User: What is the target, and how does the starting minibinder sit on it?

The target, an ABM domain-containing protein from Bacillales: MIIIHAYLVVDPKHREEFLTLSKSIVEGSQAEEGNITYRLFEESDQPNSFVIVERWKDQAAVDFHNQTAHFLNFVGQVPALVLEPVNAEVYEVVDN

The starting binder: DEEEEETREFIREAARNFARSARVFLERNLDRAAEDPDFAARVLSSMSDDFSFFANLLRKHGLEELLERFAEVYAEMFREFFEALERNR

This is the structural model for those sequences.
Amino acid sequence: MIIIHAYLVVDPKHREEFLTLSKSIVEGSQAEEGNITYRLFEESDQPNSFVIVERWKDQAAVDFHNQTAHFLNFVGQVPALVLEPVNAEVYEVVDN
Amino acid sequence: DEEEEETREFIREAARNFARSARVFLERNLDRAAEDPDFAARVLSSMSDDFSFFANLLRKHGLEELLERFAEVYAEMFREFFEALERNR
């Protein structure tokens, strides 16, 4: 299982554009066979600080996701909407 | 065939949009990068990782002409980035 936390600090001027854009990637990602969870959260005390929490079955599922229309559309537009580089943390969970 | 060409056309559009939006981000943040070494390191790392991702994607799908233009845009972005750092140091 692969866990991804993608942190985004969204420019307040672009908040509504970001939220609209994010609905497409959330909905599309949740429809992928390899997706376990895909949820967007906002930090309660830090408006416009978001994290996308992602769980994928395996690396093959992540590789497929990274070539989907909803992923490429999102990453193609996000740099213009944020105040800092997107920070993605990736974890592999090994079952015992 | 038709699905493969649709995929290539979508990838072309995504790569062009990404280069354009990444340049907008860089232009807005050159002054901050020049003043904050930790932020500059994050920007450089992001630019390098993003370039590698899209360059590999374009190459995988046989989009070599776009890959050359994409690389030219990123070379300009790297040059602007390092020139901004030198002006303040």

Model: Every structure and binding outcome here is computed, not measured. The binder's first two helices lie along the target from N66 to P85. Binder F10, A14, F53 and L57 gather around target L72, binder F18 and S21 meet target G76, and binder F25, F39 and R42 flank target E84 and P85. Each trial changes the incumbent, the best binder so far.

User: The first trial makes A22R and V43A. Binder A22 grazes target P79, and V43 rests on target P85. Does this favour or disfavour binding?

Model: It strongly disfavours predicted binding. R22 still only grazes P79, while A43 nearly loses P85. Binder F18 also loses its backbone hydrogen bond to target G76. Arginine may crowd the site or alanine leave a gap.

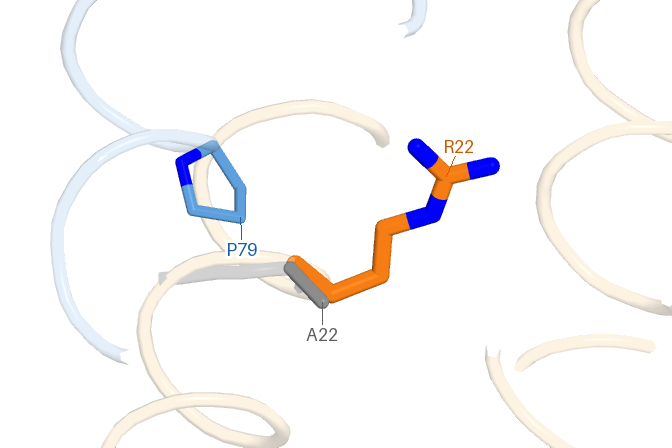
A22R beside target P79, with the old side chain gray, the new one orange and target residues blue. Here and below, any dashes link polar atoms that lie close in one sampled model; only those that persist from model to model count as bonds in the text.

User: Binder N29 brushes target L83, and K60 brushes target Q67. Would swapping in N29H and K60S improve our hit?

Model: No, it is predicted to be a lateral move. H29 settles against L83, and S60 has no lasting contact. These edge positions probably contribute little.

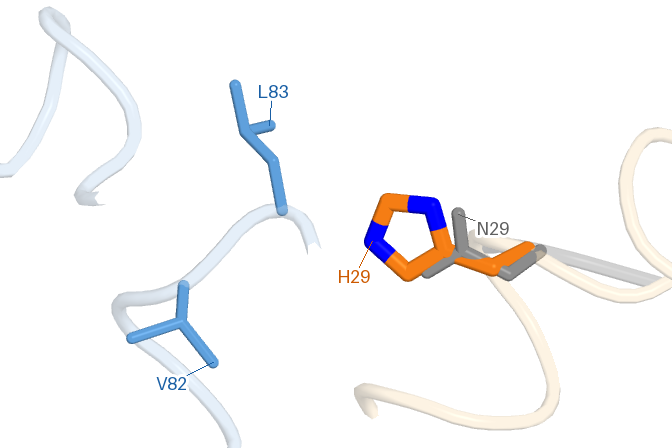
N29H with target V82 and L83.

User: Binder A14 sits against target L72, R28 hydrogen-bonds to target A80's backbone, and K60 skims target Q67. After A14Y, R28K and K60E, does the binder attach better?

Model: No, it is predicted to attach far less well. No reliable pose emerges, so contacts cannot explain it. Tyrosine may be too large for alanine's space, but that is a guess.

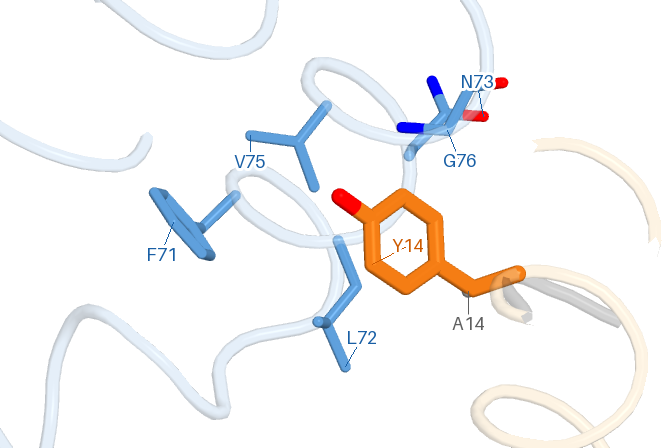
A14Y overlaid on the earlier design's pose, with target F71, L72, N73, V75 and G76.

User: How would binding shift with R42V, F53Q and L57F? Binder R42 forms a salt bridge with target E84, F53 contacts target N66, F71 and L72, and L57 contacts target Q67 and L72.

Model: It is predicted to weaken sharply. V42 touches P85 but cannot pair with E84, Q53 loses L72, and F57 keeps only L72. Binder F10 and A14 also leave L72. Lost charge pairing and disturbed hydrophobic packing could both matter.

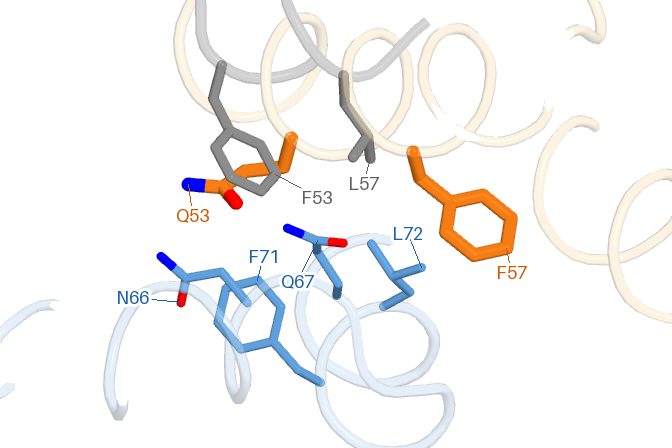
F53Q and L57F with target N66, Q67, F71 and L72.

User: Binder F10 lies against target A69, L72 and N73, and A14 against L72. True or false: with F10H and A14D, the binder binds less well than the incumbent.

Model: False; predicted binding is about the same. H10 makes no stable contact, while D14 stays on L72. The phenylalanine seems dispensable, and position 14 apparently accepts a short charged side chain.

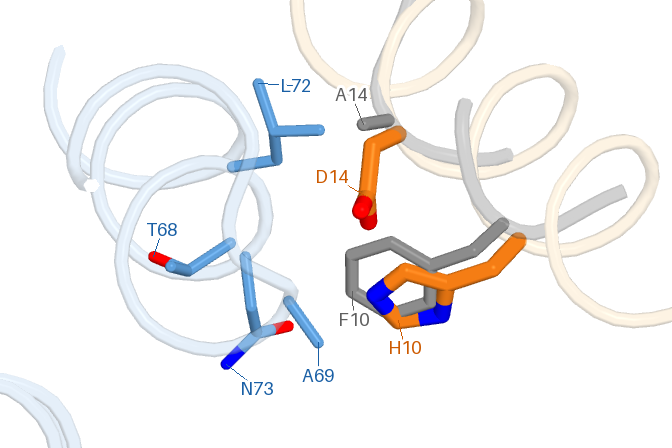
A14D and F10H with target T68, A69, L72 and N73.

User: Comment on F10L, F18L and F53V. Binder F10 covers target A69, L72 and N73; F18 touches target P79 and G76, bonding backbone to backbone with G76; F53 meets target N66, F71 and L72.

Model: They neither favour nor disfavour predicted binding. L10 keeps A69, V53 keeps F71, and L18 keeps the backbone bond. Smaller hydrophobic groups apparently suffice here.

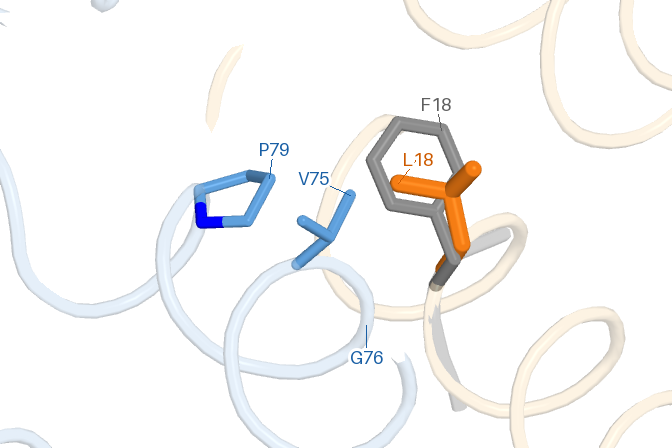
F18L with target V75, G76 and P79.

User: Binder T7 has no regular partner, and F18 lies over target G76 and P79. Would T7Q with F18V improve our hit?

Model: Yes, a predicted improvement, and this becomes the incumbent. Q7 just reaches target Q67, while V18 leaves P79 but keeps its packing and backbone bond with G76. Binder N17 now meets G76, V24 meets target A80, and R42 hydrogen-bonds to target P85's backbone. A smaller residue at 18 may let the helix settle, though neither change is isolated.

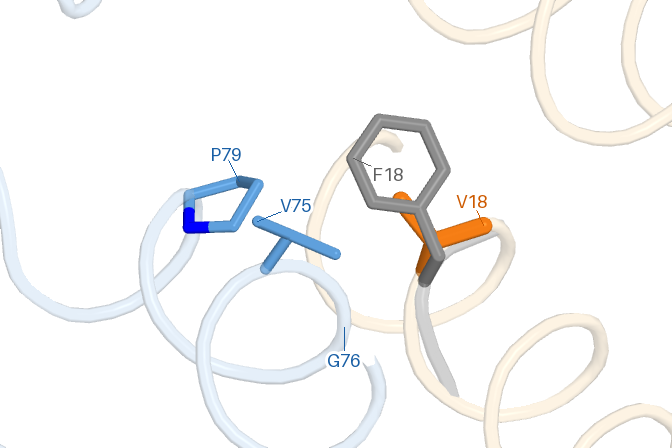
F18V with target V75, G76 and P79.

User: Binder Q7 grazes target Q67, while R42 pairs with target E84 and both touches and hydrogen-bonds to P85. After Q7T and R42Y, does it attach better?

Model: No, it attaches less well in the prediction. T7 loses its contact. Y42 rests on P85 and hydrogen-bonds to the target backbone at P85 and N87, but the salt bridge is gone. Neutral bonds may not replace that charge pair, although reverting position 7 could also cost something.

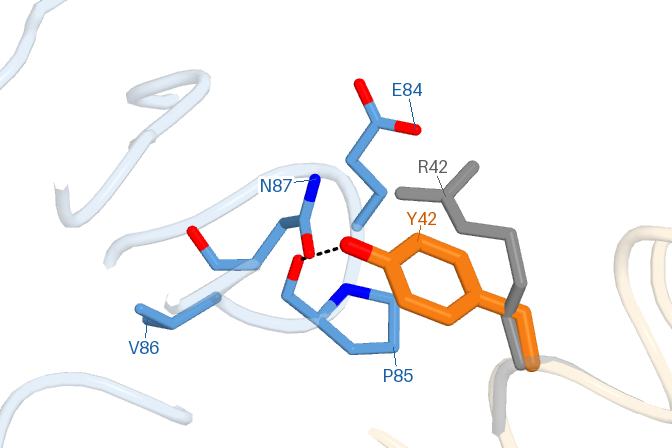
R42Y with target E84, P85, V86 and N87.

User: How would binding shift with I11V, V18N and N29T? Binder I11 skims target L72, V18 packs and backbone-bonds with target G76, and N29 skims target L83.

Model: It is not expected to shift. Each replacement keeps its predecessor's contacts. The bond at 18 uses the main chain, which may explain why a polar residue serves too.

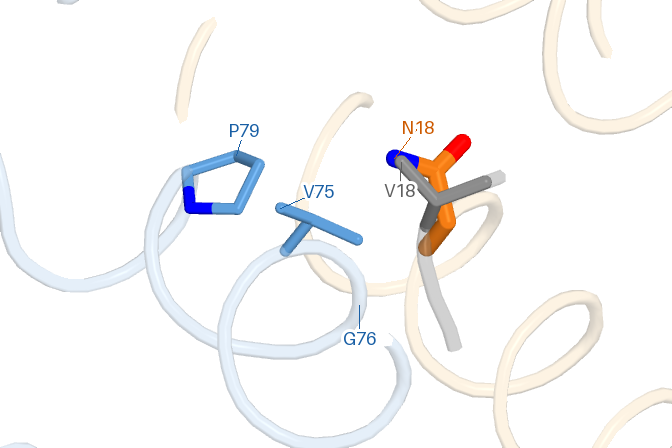
V18N with target V75, G76 and P79.

User: Binder N17 touches target G76, A22 brushes target P79, and R32 pairs with target E84. True or false: N17D, A22Q and R32H weaken binding.

Model: False; it is predicted to bind just as well. D17 and Q22 keep similar contacts, while H32 loses the salt bridge. That bridge may be spare while binder R42 still pairs with E84.

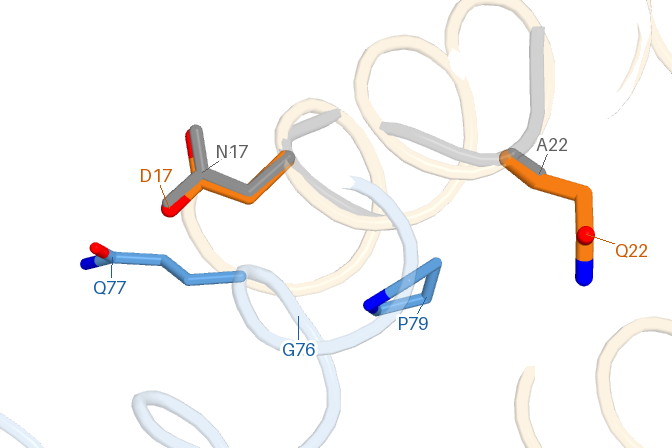
N17D and A22Q with target G76, Q77 and P79.

User: Binder N29 lightly touches target L83, and binder E76, on the third helix, has no steady partner. Do N29T and E76G favour or disfavour binding?

Model: Neither, by prediction. T29 still grazes L83, and the new glycine stays off the target. Binder R28 gains a salt bridge to target D11 without evident benefit. Both changed positions seem peripheral.

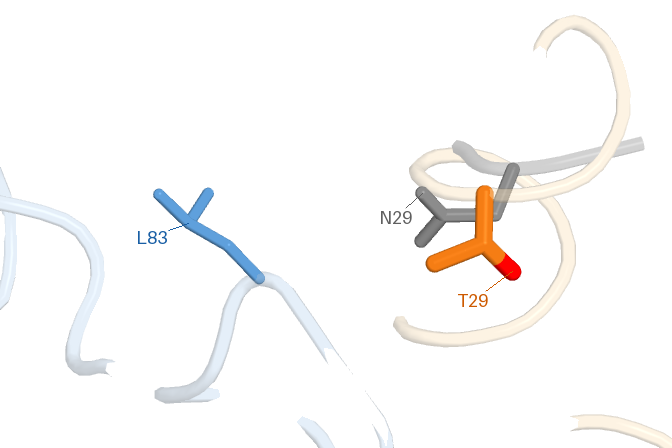
N29T beside target L83.

User: Binder R42 holds target E84 and P85, and F53 covers target N66, F71 and L72. Would R42N with F53S improve our hit?

Model: No, a predicted setback. N42 only grazes P85, and S53 makes no lasting contact. These short polar groups probably give up both charge pairing and hydrophobic cover.

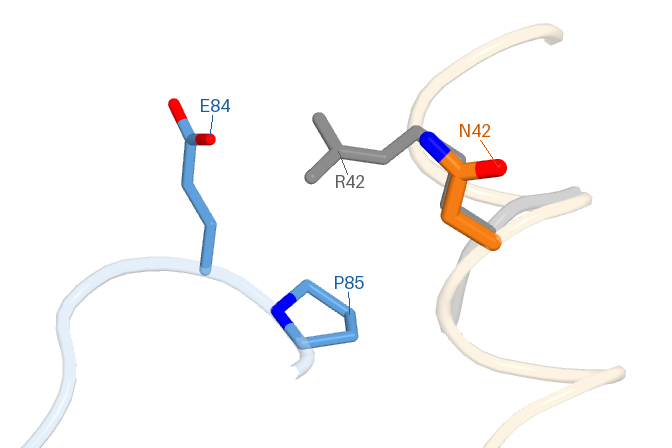
R42N with target E84 and P85.

User: Binder R28 bonds to target A80's backbone, and R42 engages target E84 and P85. After R28Y and R42E, does it attach better?

Model: No, predicted attachment is much poorer. Y28 trades its hydrogen bond for packing against target L83, and E42 scarcely reaches P85. A negative charge near E84 plausibly turns attraction into repulsion, though Y28 may share the blame.

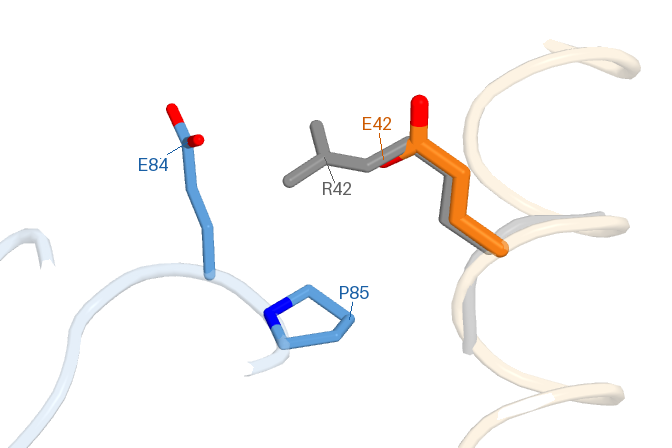
R42E with target E84 and P85.

User: How would binding shift with F10I, V18N and D50Y? In the incumbent, F10 touches target A69, V18 sits on target G76, and D50 has no stable contact.

Model: It is predicted to strengthen, making this the incumbent. I10 touches A69 and target L72, N18 adds a hydrogen bond to target V75's backbone, and Y50 lies against target P79. Binder Q7 also bonds to target Q67's backbone. Aromatic rings suit proline, and V18N came earlier without a gain, so Y50 is a plausible contributor, but the credit stays shared.

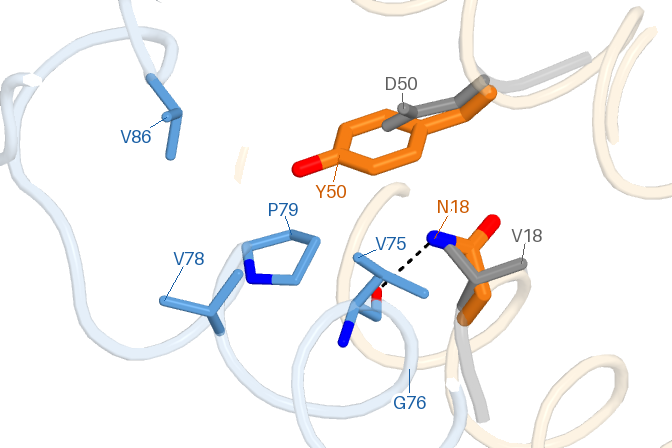
V18N and D50Y with target V75, G76, V78, P79 and V86.

User: Binder A14 rests on target L72, and R28 bonds to target A80. True or false: A14P with R28K binds less well.

Model: False; computed binding holds level. P14 touches L72 and target N73, while K28 only brushes target D11, H14 and A80. The arginine's bond seems optional, and compact residues appear to fit at 14. This also points away from R28K as the cause of the earlier lost pose.

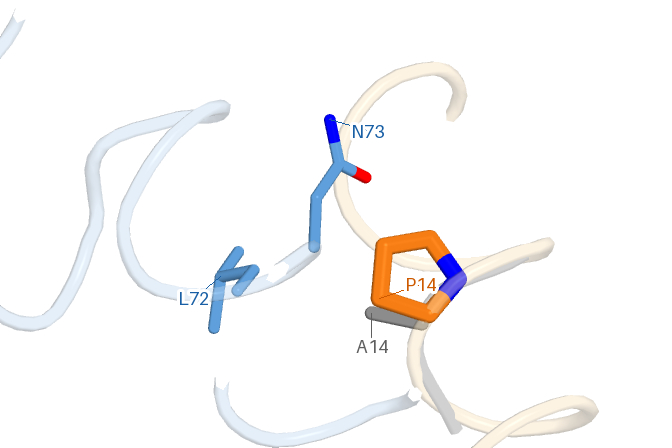
A14P with target L72 and N73.

User: Comment on R42G, F53Y and K60L. Binder R42 grips target E84 and P85, F53 meets target N66, F71 and L72, and K60 grazes target Q67.

Model: They disfavour predicted binding. G42 hardly touches P85, and L60 has no steady contact. Y53 keeps the ring's contacts, adds target V75 and hydrogen-bonds to N66's backbone. Losing the arginine is the likeliest cost, perhaps with glycine loosening the helix.

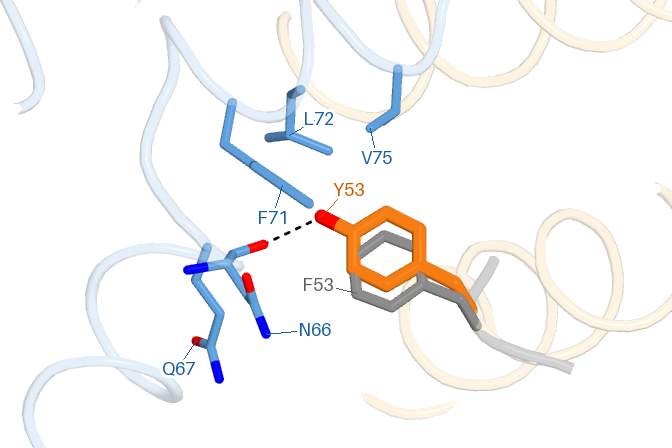
F53Y with target N66, Q67, F71, L72 and V75.

User: Binder S21 hydrogen-bonds to target G76's backbone and touches target Q77, P79 and A80, while Y50 covers P79. Would S21V with Y50N improve our hit?

Model: No, a large predicted setback. V21 keeps only P79 and A80, N50 loses contact, and binder N18, V24 and R28 shed contacts too. Valine lacks serine's hydroxyl and may push the helix away, while the ring over P79 is also gone.

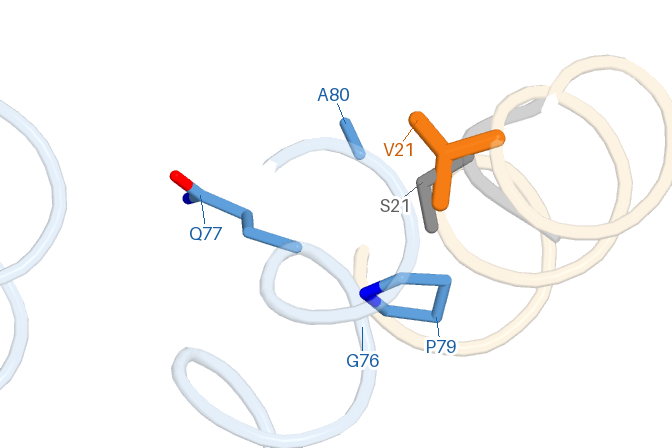
S21V with target G76, Q77, P79 and A80.

User: Binder F39 lies on target E84 and P85, V43 grazes P85, and F53 covers target N66, F71 and L72. After F39Y, V43W and F53S, does it attach better?

Model: No, it is predicted to attach far less well. Y39 keeps its packing and bonds to target L83's backbone, but W43 gains nothing and S53 loses contact. Binder S46 leaves P85, and L57 leaves L72. Lost hydrophobic cover and crowding by tryptophan are both plausible causes.

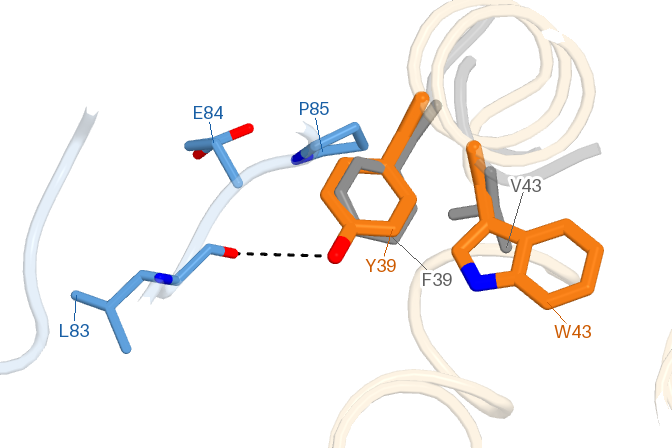
F39Y and V43W with target L83, E84 and P85.

User: How would binding shift with A22L and R32A? Binder A22 skims target P79, and R32 pairs with target E84.

Model: It is predicted to stay about level. L22 packs against P79, and A32 drops the salt bridge. The effects could cancel, though R32 already looked dispensable.

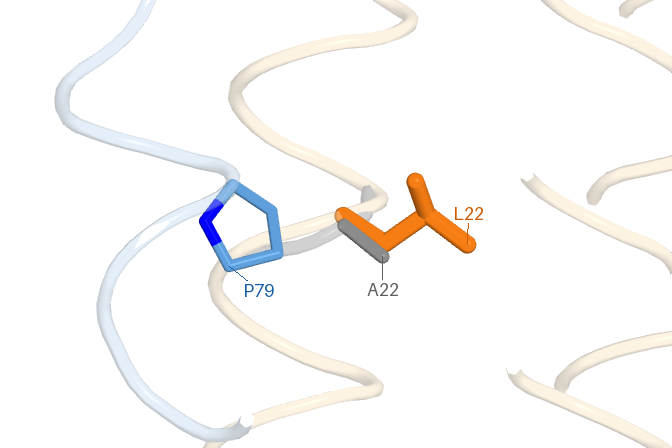
A22L beside target P79.

User: Which design comes out best, and what does this target want?

Model: The best carries T7Q, F10I, F18N and D50Y. It is predicted to bind better than the start, with a confidently modelled interface.

Its sequence: DEEEEEQREIIREAARNNARSARVFLERNLDRAAEDPDFAARVLSSMSDYFSFFANLLRKHGLEELLERFAEVYAEMFREFFEALERNR

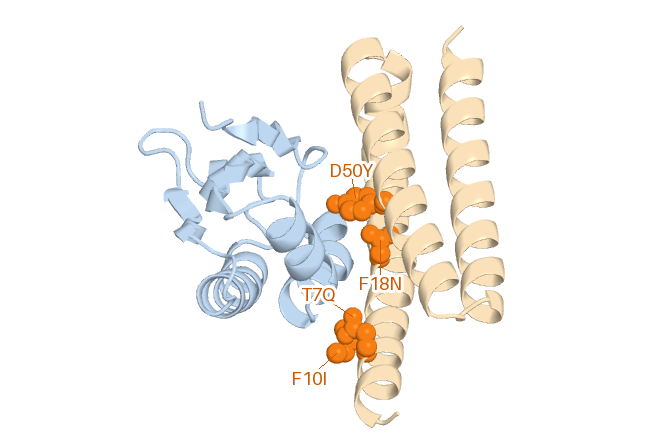
The final complex, with the target pale blue, the binder pale orange and side chains that differ from the start as orange spheres.

The predictions favour arginine at binder 42, facing target E84 and P85. Every trial replacing it fares worse, though always alongside other changes. They favour hydrophobic cover from binder 53, 54 and 57 over the target's F71, L72 and V75 patch, and aromatic rings at binder 25 and 39 by target P85 and at 50 by target P79. Near target G76, they favour valine or asparagine at binder 18 and serine at 21, where backbone hydrogen bonds are available. Binder 10, 29 and 32 look tolerant.

The changes to avoid, all judged from combinations, are an acidic or neutral residue at binder 42, serine or glutamine at 53, a bulky ring at 14, arginine at 22, alanine or tryptophan at 43, and losing the hydroxyl at 21 together with the ring at 50.